# Reading a Minibinder Interface, Edit by Edit

The target is a CobW C-terminal domain-containing protein from Deinococcus, and the sequence used here may be just one domain of it. The binder is a 63-residue minibinder made of three helices. Structures and binding effects alike are computer predictions here; nothing has been measured in a laboratory.

Target sequence: MISVSRTSALSTPNRRKSFTLEADQCLSLWGWQALTERIVTRPGHVLRVKGHLSLDAHPERLLVQAVRDVMTIEPTGQPRDNTCQLVVIGRDLNPSEEREFFARALTFQPSNPLARTGVAAER

Starting binder sequence: SLRTLLTAFLSAARAFKRAGNSEMSEQSLDIARSLLEKYAGQSSNAPEVFRETEEGRKEIRNL

Here is the predicted structure of the unmutated complex.
């Protein structure tokens, strides 16, 4: 039978943290994919994300928002400024670990040349 | 969840198409397809969400 006690002990909310991921460079689409996967696969830890990105393949500043199970990226109509700034609100997050992941994501390039380089890498 | 990932990249594809960036729109759809393949046995509704992705891709191509 269902005996899952997700909230029976009324989990004391873990300490929430707000911290910022910043970069003075563009992110590739693959870096964006990696960041999205990290955020979405940890819904109990990442509660909200808001900010902007510059992607190397798109000329506009992009607005990023994540709330609950919805994550969106929207072109703003403003020119990109080759920076990224994302405010993250979450529980049980270590900002240093998240910043280290973000730094790695900033270095992601198309790593599957057959699937991407023949099409995407050409522009 | 897989549904959330697929929906995120579907939404991105539509947003890039509206902004006139067909290449980023297509790449976002390709990512959704790759995610479906990567996780194909993990969600009972994954084929339905992927079908919606293919319909969105065709719709974008027809514009």
């Amino acid at each position: 039978m269902i005996s899952v006690s997700r909230t029976s002990a009324l989990s004391t909310p873990n300490r929430r943290k707000s911290f910022t991921l910043e970069a003075d460079q563009c992110l590739s689409l693959w870096g964006w994919q990696a960041l999205t996967e990290r955020i979405v696969t940890r819904p109990g830890h990442v509660l909200r994300v808001k900010g902007h990105l510059s992607l190397d393949a798109h000329p506009e500043r992009l607005l990023v928002q994540a709330v609950r199970d919805v994550m969106t990226i929207e072109p703003t109509g403003q020119p990109r400024d080759n920076t990224c700034q994302l405010v993250v609100i979450g529980r049980d997050l270590n900002p240093s670990e998240e910043r280290e992941f973000f730094a790695r994501a900033l270095t992601f390039q198309p790593s599957n040349p057959l699937a991407r380089t023949g099409v995407a890498a050409e522009r | 969840s897989l549904r959330t990932l697929l929906t995120a990249f579907l939404s991105a594809a539509r947003a890039f198409k509206r902004a006139g960036n067909s290449e980023m729109s297509e790449q976002s759809l390709d990512i959704a397809r790759s995610l479906l393949e990567k996780y194909a046995g993990q969600s009972s509704n994954a084929p339905e969400v992927f079908r919606e992705t293919e319909e969105g891709r065709k719709e974008i191509r027809n514009l």

The target site combines three surfaces. One is helical, with Leu29, Trp30, Trp32, Gln33, Thr36, Glu37, Val40 and Thr41. Another is a strand running through Val70, Met71, Thr72 and Ile73 to Pro75. The third is made of loops, including Leu55 to Pro59 and Asp69. The binder meets this site with its first two helices, while its third has no steady contact with the target.

Each trial edits the parent sequence, which is the best design so far. A pair of edits is carried forward only if it is predicted to improve binding.

## Glu23Gln and Ile31Thr

What do Glu23Gln and Ile31Thr, made together in the starting design, do to binding?

Prediction: they leave it about unchanged, so the parent sequence stays. Both residues sit on the binder's second helix. Residue 23 has no steady target contact before or after. Ile31 packs against target Leu29 and Gln33; Thr31 gives up that packing and hydrogen-bonds to Gln33. The new polar contact may offset the lost greasy one.

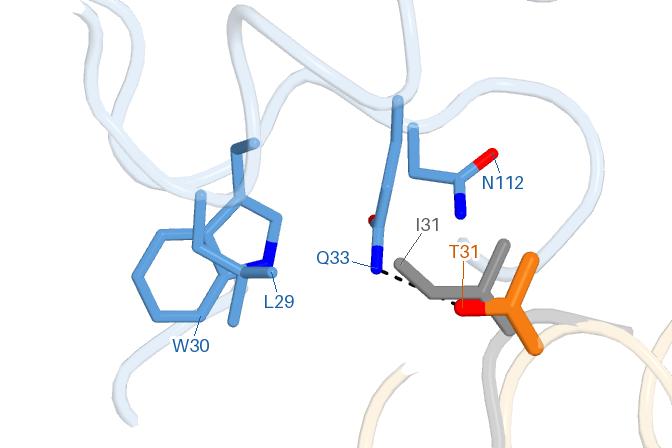
Close-up of Ile31Thr, old side chain gray and new one orange, with target Leu29, Trp30, Gln33 and Asn112 in blue. The close-ups each come from a single predicted structure, whose polar contacts are dashed; the text goes by what most predictions agree on, which may be fewer bonds.

## Phe9Leu and Ala19Gln

Does the pair Phe9Leu and Ala19Gln weaken or strengthen the binder's grip on the target?

Prediction: it weakens it, by a large margin. Both positions are on helix 1. In the parent, Phe9 lies against target Trp32, Gln33 and Thr36, and Ala19 touches Pro75. The model finds no reliable placement for the variant, so there are no new contacts to read. Leucine lacks phenylalanine's aromatic ring and glutamine is bulkier than alanine; either change could be at fault.

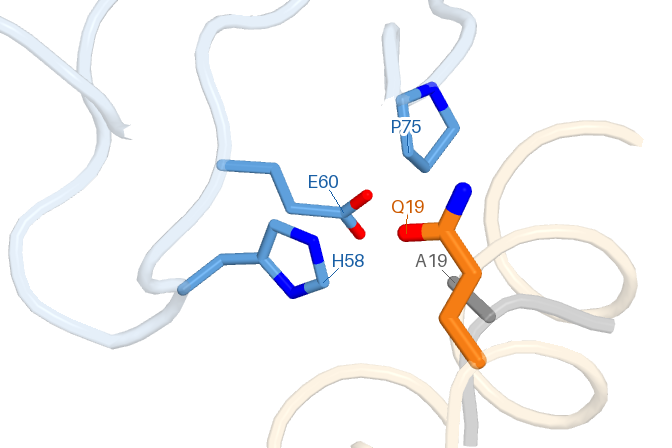
Close-up of Ala19Gln laid onto the parent's pose, near target His58, Glu60 and Pro75.

## Asp30Tyr and Ile31Tyr

Does binding rise after Asp30Tyr and Ile31Tyr?

Prediction: no, it stays about flat. Residue 30, on helix 2, has no steady target contact in either form. Next to it, Ile31 loses its packing on target Leu29 when it becomes tyrosine, but it keeps Gln33 and gains a hydrogen bond to Glu37. Elsewhere, Phe9 loses its contact with Trp32. Tyrosine's mix of ring and hydroxyl plausibly lets it trade one kind of contact for another.

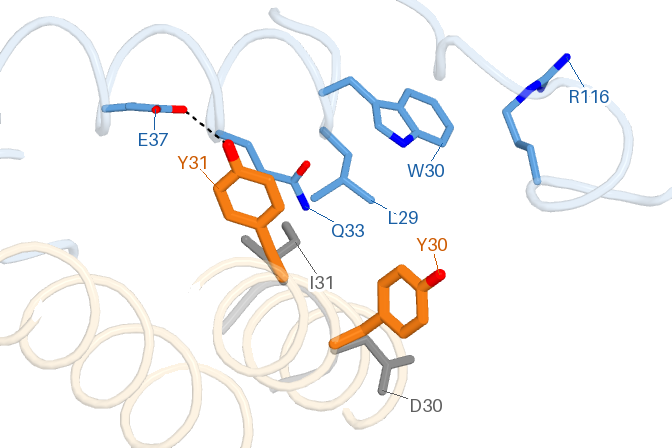
Close-up of Asp30Tyr and Ile31Tyr, with target Leu29, Trp30, Gln33, Glu37 and Arg116.

## Phe9Gln and Ala46Pro

Would a variant with Phe9Gln and Ala46Pro be a stronger or a weaker candidate?

Prediction: weaker. Phe9 packs on target Trp32, Gln33 and Thr36, whereas Gln9 keeps only faint contact with the same three residues. Residue 46, on helix 3, has no steady target contact before or after. Losing an aromatic side chain beside a tryptophan is a likely cause, though the proline's share is not isolated.

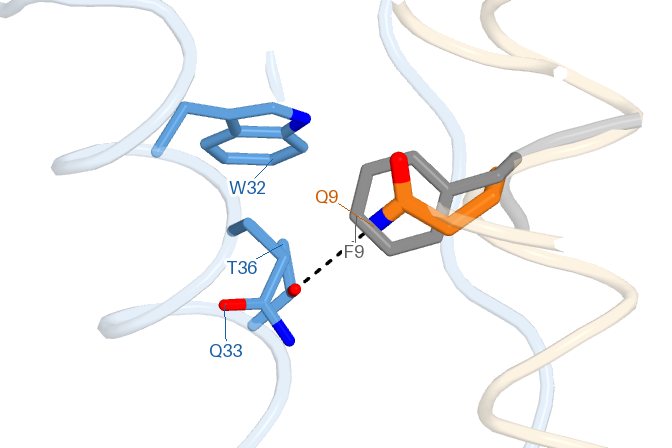
Close-up of Phe9Gln, with target Trp32, Gln33 and Thr36.

## Arg3Lys and Phe16Tyr

If we make Arg3Lys and Phe16Tyr, do we lose affinity?

Prediction: no, we gain it, and this pair becomes the parent sequence. Both edits are on helix 1. Arg3 has no steady contact, while Lys3 packs on target Asp69. Phe16 packs on His58, Leu62 and Pro75; Tyr16 keeps His58, adds Leu55 and Ala57, and hydrogen-bonds to the backbone of Asp56. Tyrosine keeps the ring and adds a polar group, which may suit this loop.

Other contacts shift too. Thr4 and Asp69 now share a backbone-to-backbone hydrogen bond, Thr7 hydrogen-bonds to the backbone of Met71, and Ala8 packs on Trp32. In exchange, Phe9 loses Thr36, Ala19 loses Pro75, and Arg18 loses its salt bridge with Glu74. The two edits' shares of the gain cannot be separated.

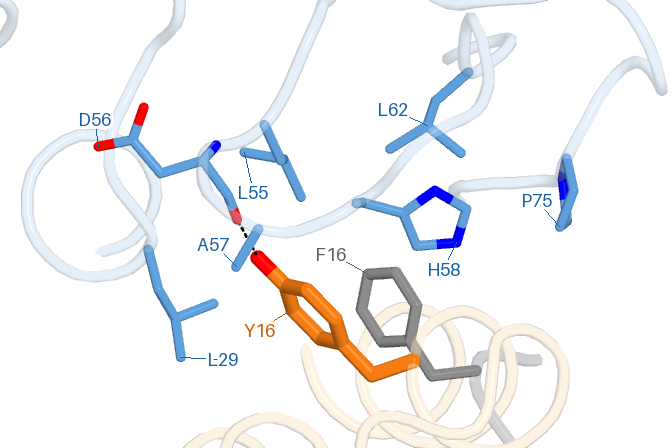
Close-up of Phe16Tyr, with target Leu29, Leu55, Asp56, Ala57, His58, Leu62 and Pro75.

## Phe9Trp and Tyr16His

What do Phe9Trp and Tyr16His do to the binding of the new parent?

Prediction: they impair it severely. Phe9 now packs on target Leu29, Trp32 and Gln33, and Tyr16 holds the loop from Leu55 to His58, including its hydrogen bond to the backbone of Asp56. With both edits, the model cannot settle on a trustworthy complex. Tryptophan is larger than phenylalanine, and histidine is smaller and more polar than tyrosine; which one matters more is unknown.

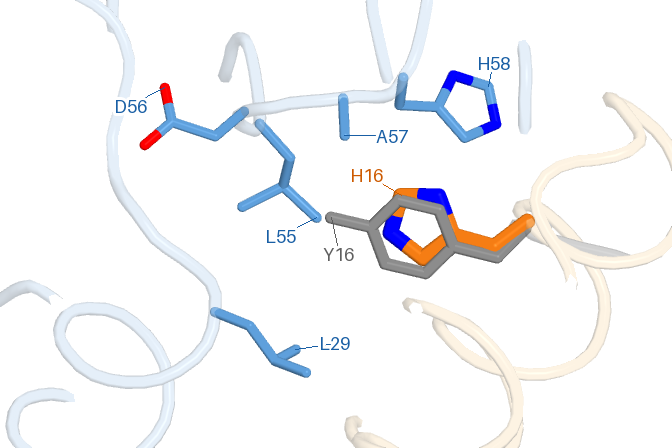
Close-up of Tyr16His laid onto the parent's pose, with target Leu29, Leu55, Asp56, Ala57 and His58.

## Thr7Phe and Ser11Tyr

Do Thr7Phe and Ser11Tyr weaken or strengthen the grip?

Prediction: they weaken it greatly. These small helix 1 residues line the target's strand. Thr7 packs on Val70 and hydrogen-bonds to the backbone of Met71; Ser11 packs on Thr72 and Ile73 and hydrogen-bonds to the backbone of Ile73. No dependable pose emerges for the variant. Two much bulkier side chains probably fit poorly along this strand.

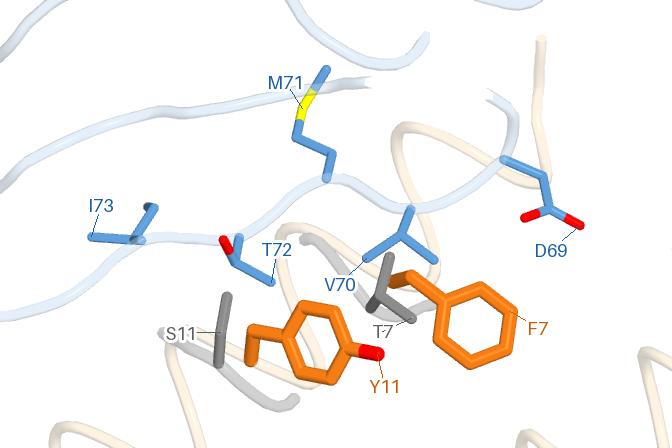
Close-up of Thr7Phe and Ser11Tyr laid onto the parent's pose, with target Asp69, Val70, Met71, Thr72 and Ile73.

## Leu5Lys and Arg18Met

Does binding rise after Leu5Lys and Arg18Met?

Prediction: no, it falls sharply. On helix 1, Leu5 packs on target Thr36, Glu37 and Val40, while Arg18 has no steady contact in this parent. The variant's position on the target is left unresolved. A charged lysine is probably a poor replacement for leucine's greasy packing, even with Glu37 nearby, but Arg18Met is not ruled out as a contributor.

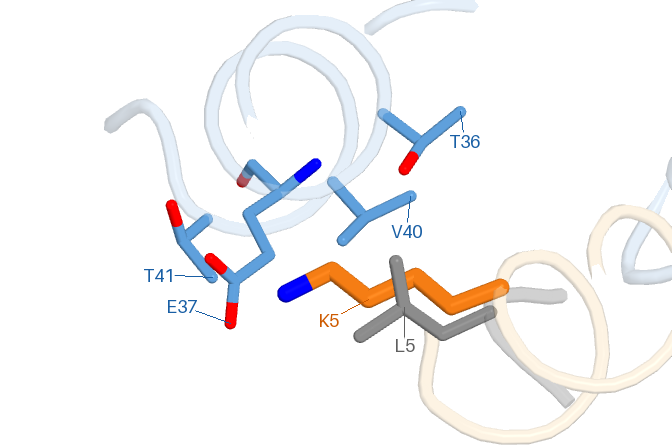
Close-up of Leu5Lys laid onto the parent's pose, with target Thr36, Glu37, Val40 and Thr41.

## Glu23Leu and Tyr39Trp

Would a variant with Glu23Leu and Tyr39Trp be a stronger or a weaker candidate?

Prediction: much weaker. Both edits are on helix 2, where Glu23 has no steady target contact and Tyr39 packs on Thr41. The model offers no pose worth reading for the variant. These modest parent contacts do not explain so large a drop.

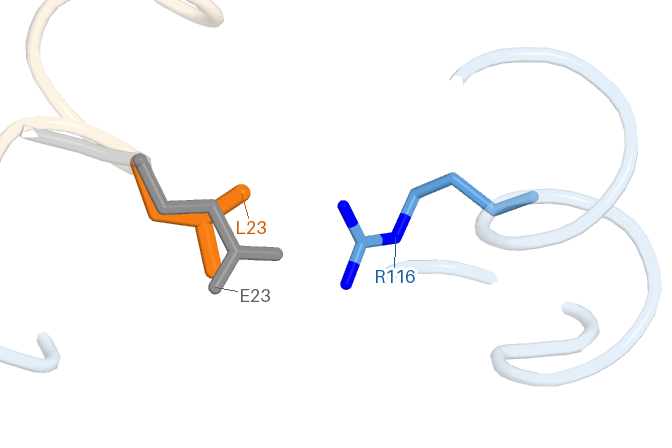
Close-up of Glu23Leu laid onto the parent's pose, with target Arg116.

## Met24Ala and Ser28Asn

If we make Met24Ala and Ser28Asn, do we lose affinity?

Prediction: yes, a great deal. On helix 2, Met24 packs on target Leu29 and Trp30, while Ser28 only grazes Leu29. The edited complex cannot be placed with confidence. Alanine is probably too short to replace methionine's contacts, though the asparagine may contribute.

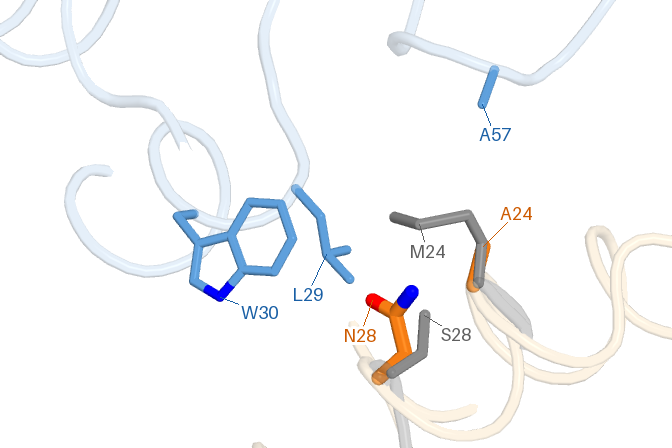
Close-up of Met24Ala and Ser28Asn laid onto the parent's pose, with target Leu29, Trp30 and Ala57.

## Gln27Asp and Gly56Ala

What do Gln27Asp and Gly56Ala do to binding?

Prediction: they enhance it, and the pair becomes the parent sequence. On helix 2, Gln27 has only weak contact with target Leu29, Trp30 and Arg116, while Asp27 packs on Trp30. Nearby, Ser28 now packs on Leu29 and Tyr39 on Glu37. Residue 56, on helix 3, has no steady target contact in either form. The shorter aspartate may allow a closer fit here, but the glycine-to-alanine edit could also matter.

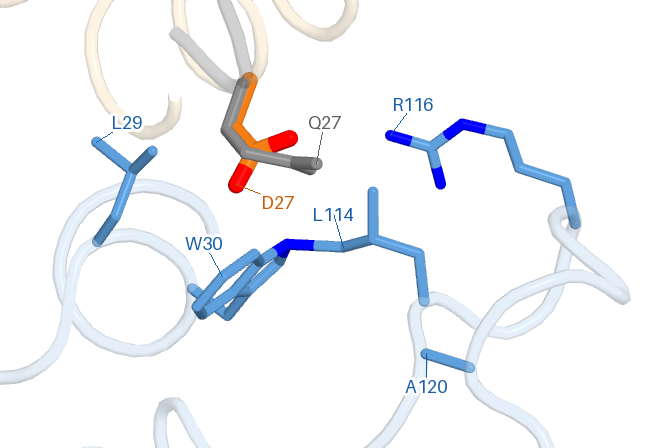
Close-up of Gln27Asp, with target Leu29, Trp30, Leu114, Arg116 and Ala120.

## Ser25Thr and Glu48Lys

Do Ser25Thr and Glu48Lys weaken or strengthen the grip of this newer parent?

Prediction: neither; the grip is about the same, and the parent stays. Residue 25 on helix 2 and residue 48 on helix 3 have no steady target contact before or after. Elsewhere, Arg18 gains packing on Pro75 and Ser28 loses Leu29. Edits away from the interface would be expected to have little effect.

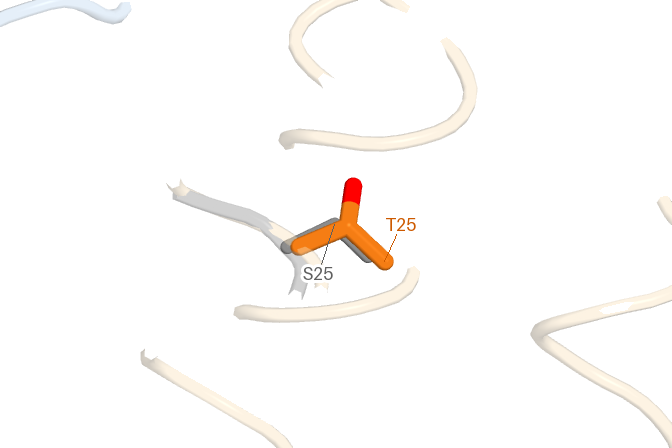
Close-up of Ser25Thr, with no target residue near enough to be drawn.

## Thr4Asn and Asn21Trp

Does binding rise after Thr4Asn and Asn21Trp?

Prediction: no, it falls steeply. Thr4, on helix 1, packs on target Val40, Asp69 and Met71, and both its backbone and its side chain hydrogen-bond to the backbone of Asp69. Asn21, in the loop between helices, hydrogen-bonds to the backbone of Ala57. The variant yields no convincing pose. Tryptophan is far larger than asparagine and may not fit in that loop, but Thr4Asn also alters a well-connected position.

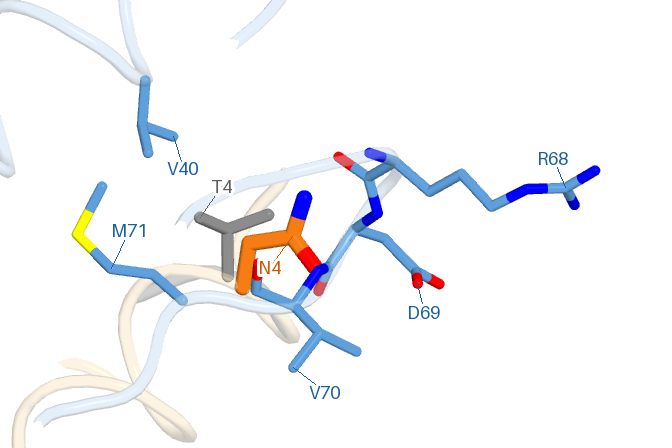
Close-up of Thr4Asn laid onto the parent's pose, with target Val40, Arg68, Asp69, Val70 and Met71.

## Ala19Met and Ile31Leu

Would a variant with Ala19Met and Ile31Leu be a stronger or a weaker candidate?

Prediction: much weaker. Ala19 now packs on target His58 and Pro59, and Ile31 on Leu29, Trp30 and Gln33. Confidence in the variant's pose collapses. Leucine is close to isoleucine in size and greasiness, so the bulk of methionine at 19 is the likelier problem, though this trial does not isolate it.

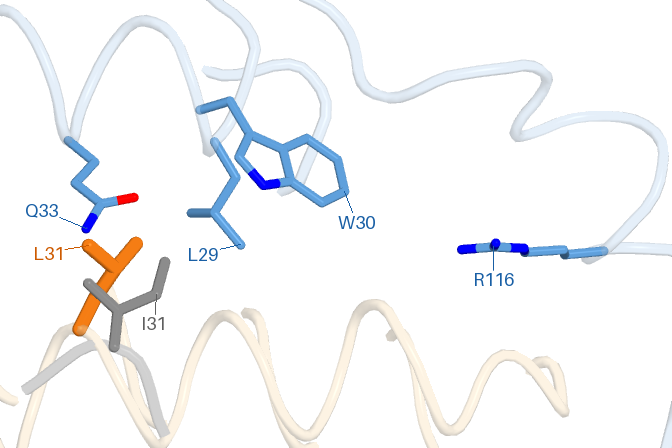
Close-up of Ile31Leu, with target Leu29, Trp30, Gln33 and Arg116.

## Phe9Tyr and Ile31Val

If we make Phe9Tyr and Ile31Val, do we lose affinity?

Prediction: yes, heavily. Phe9 packs on target Leu29, Trp32 and Gln33, and Ile31 on Leu29, Trp30 and Gln33. No reliable contacts can be assigned to the variant. Both edits look mild, one adding a hydroxyl and the other trimming a greasy side chain, so the contacts alone do not account for the size of the loss.

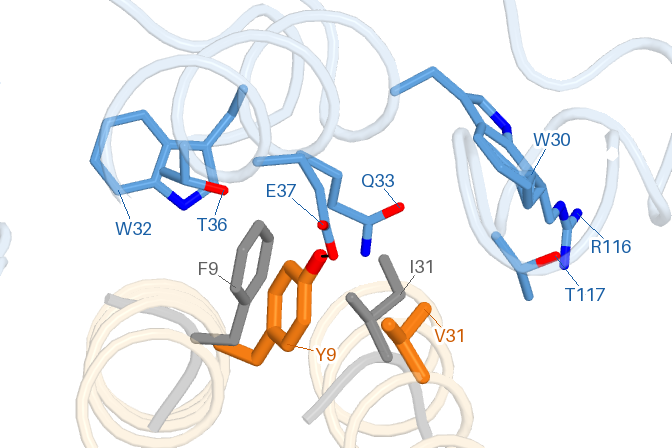
Close-up of Phe9Tyr and Ile31Val, with target Trp30, Trp32, Gln33, Thr36, Glu37, Arg116 and Thr117.

## Phe9Tyr and Met24Trp

What does Phe9Tyr do when it is paired with Met24Trp?

Prediction: the pair impairs binding severely. Phe9 has the same contacts as in the previous trial, and Met24 packs on target Leu29 and Trp30. Again the model cannot dock the variant credibly. Tryptophan may be too bulky for methionine's place, while the added hydroxyl at 9 remains a second suspect.

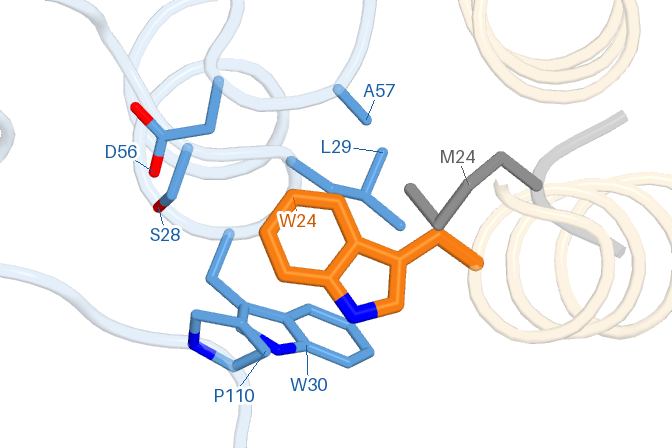
Close-up of Met24Trp, with target Ser28, Leu29, Trp30, Asp56, Ala57 and Pro110.

## Ser1Ile and Ile31Tyr

Do Ser1Ile and Ile31Tyr weaken or strengthen the grip?

Prediction: they weaken it greatly, although this time the variant's contacts can be read. Ser1, at the start of the chain, has slight contact with target Val40 and Asp69; Ile1 packs on Val40. Tyr31 keeps Leu29 and Gln33 but loses Trp30. Ala8 gains packing on Thr36 and a hydrogen bond from its backbone to Trp32. Met24 and Asp27 both lose Trp30, and Tyr39 loses Glu37. The loosened contacts around Trp30 may outweigh the gains.

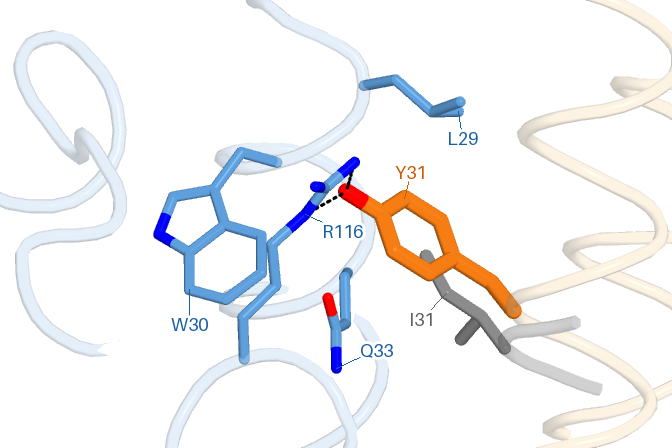
Close-up of Ile31Tyr, with target Leu29, Trp30, Gln33 and Arg116.

## Lys3Asn and Ile31Ser

Does binding rise after Lys3Asn and Ile31Ser?

Prediction: no, it falls sharply. Lys3 has only light contact with target Asp69, while Ile31 packs on Leu29, Trp30 and Gln33. The variant is left without a believable pose. Serine is small and polar, so it probably cannot replace isoleucine's packing, though the loss of lysine's charge near Asp69 may add to the harm.

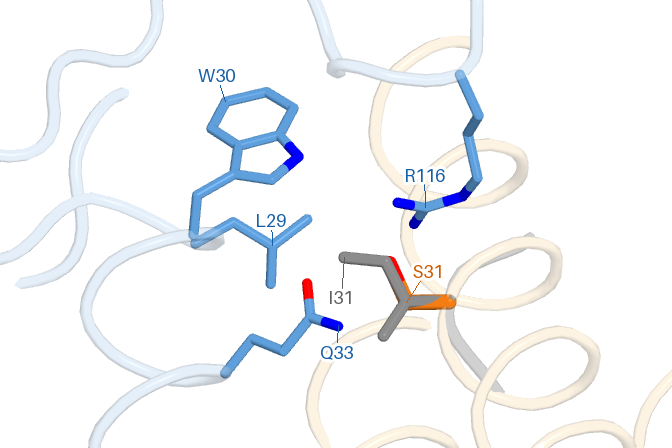
Close-up of Ile31Ser laid onto the parent's pose, with target Leu29, Trp30, Gln33 and Arg116.

## The best design

The best design by prediction is the parent from the last trials. It carries Arg3Lys, Phe16Tyr, Gln27Asp and Gly56Ala, and is predicted to bind far better than the starting design.

Final binder sequence: SLKTLLTAFLSAARAYKRAGNSEMSEDSLDIARSLLEKYAGQSSNAPEVFRETEEARKEIRNL

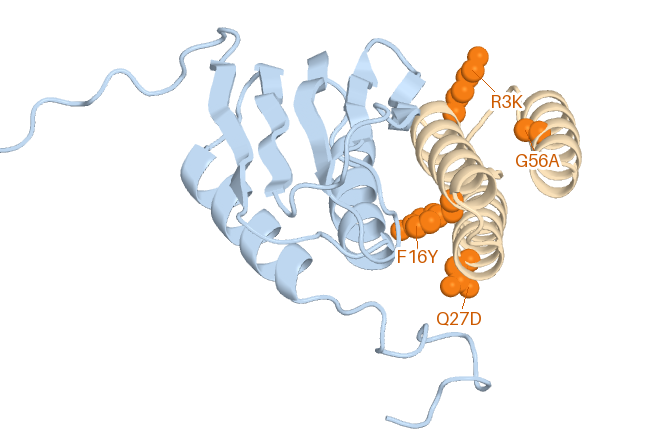
The whole final complex, target pale blue and binder pale orange, with the side chains that differ from the start as orange spheres.

## What this target wants from a binder

The predictions favor a greasy, aromatic center. Phenylalanine at binder position 9 faces target Leu29, Trp32 and Gln33, and every trial that replaces it, whether with leucine, glutamine, tryptophan or tyrosine, is predicted to bind worse. Each of those edits had a partner, so the case is consistent rather than proven. Leu5, against Thr36, Glu37 and Val40, and Met24, against Leu29 and Trp30, also look worth keeping.

Position 31 depends on its surroundings. Threonine and tyrosine are tolerated there in the starting design, but in the final one, where Ile31 also packs on Trp30, every pair that changes it is predicted to do much worse. Isoleucine is the safer choice.

Along the target's strand and Asp69, the predictions favor small side chains that can hydrogen-bond to the target's backbone: Thr4, Thr7 and Ser11. Near the loop from Leu55 to Pro59, they favor tyrosine at 16, asparagine at 21 and a small alanine at 19. On helix 2, aspartate at 27 appears in a favorable pair, but its own share is unknown.

What to avoid, on this evidence, is bulk at positions 7, 11 and 19, charge at position 5, and the loss of the aromatic ring at 9. Because edits always came in pairs, testing them singly would be the best way to firm up these lessons.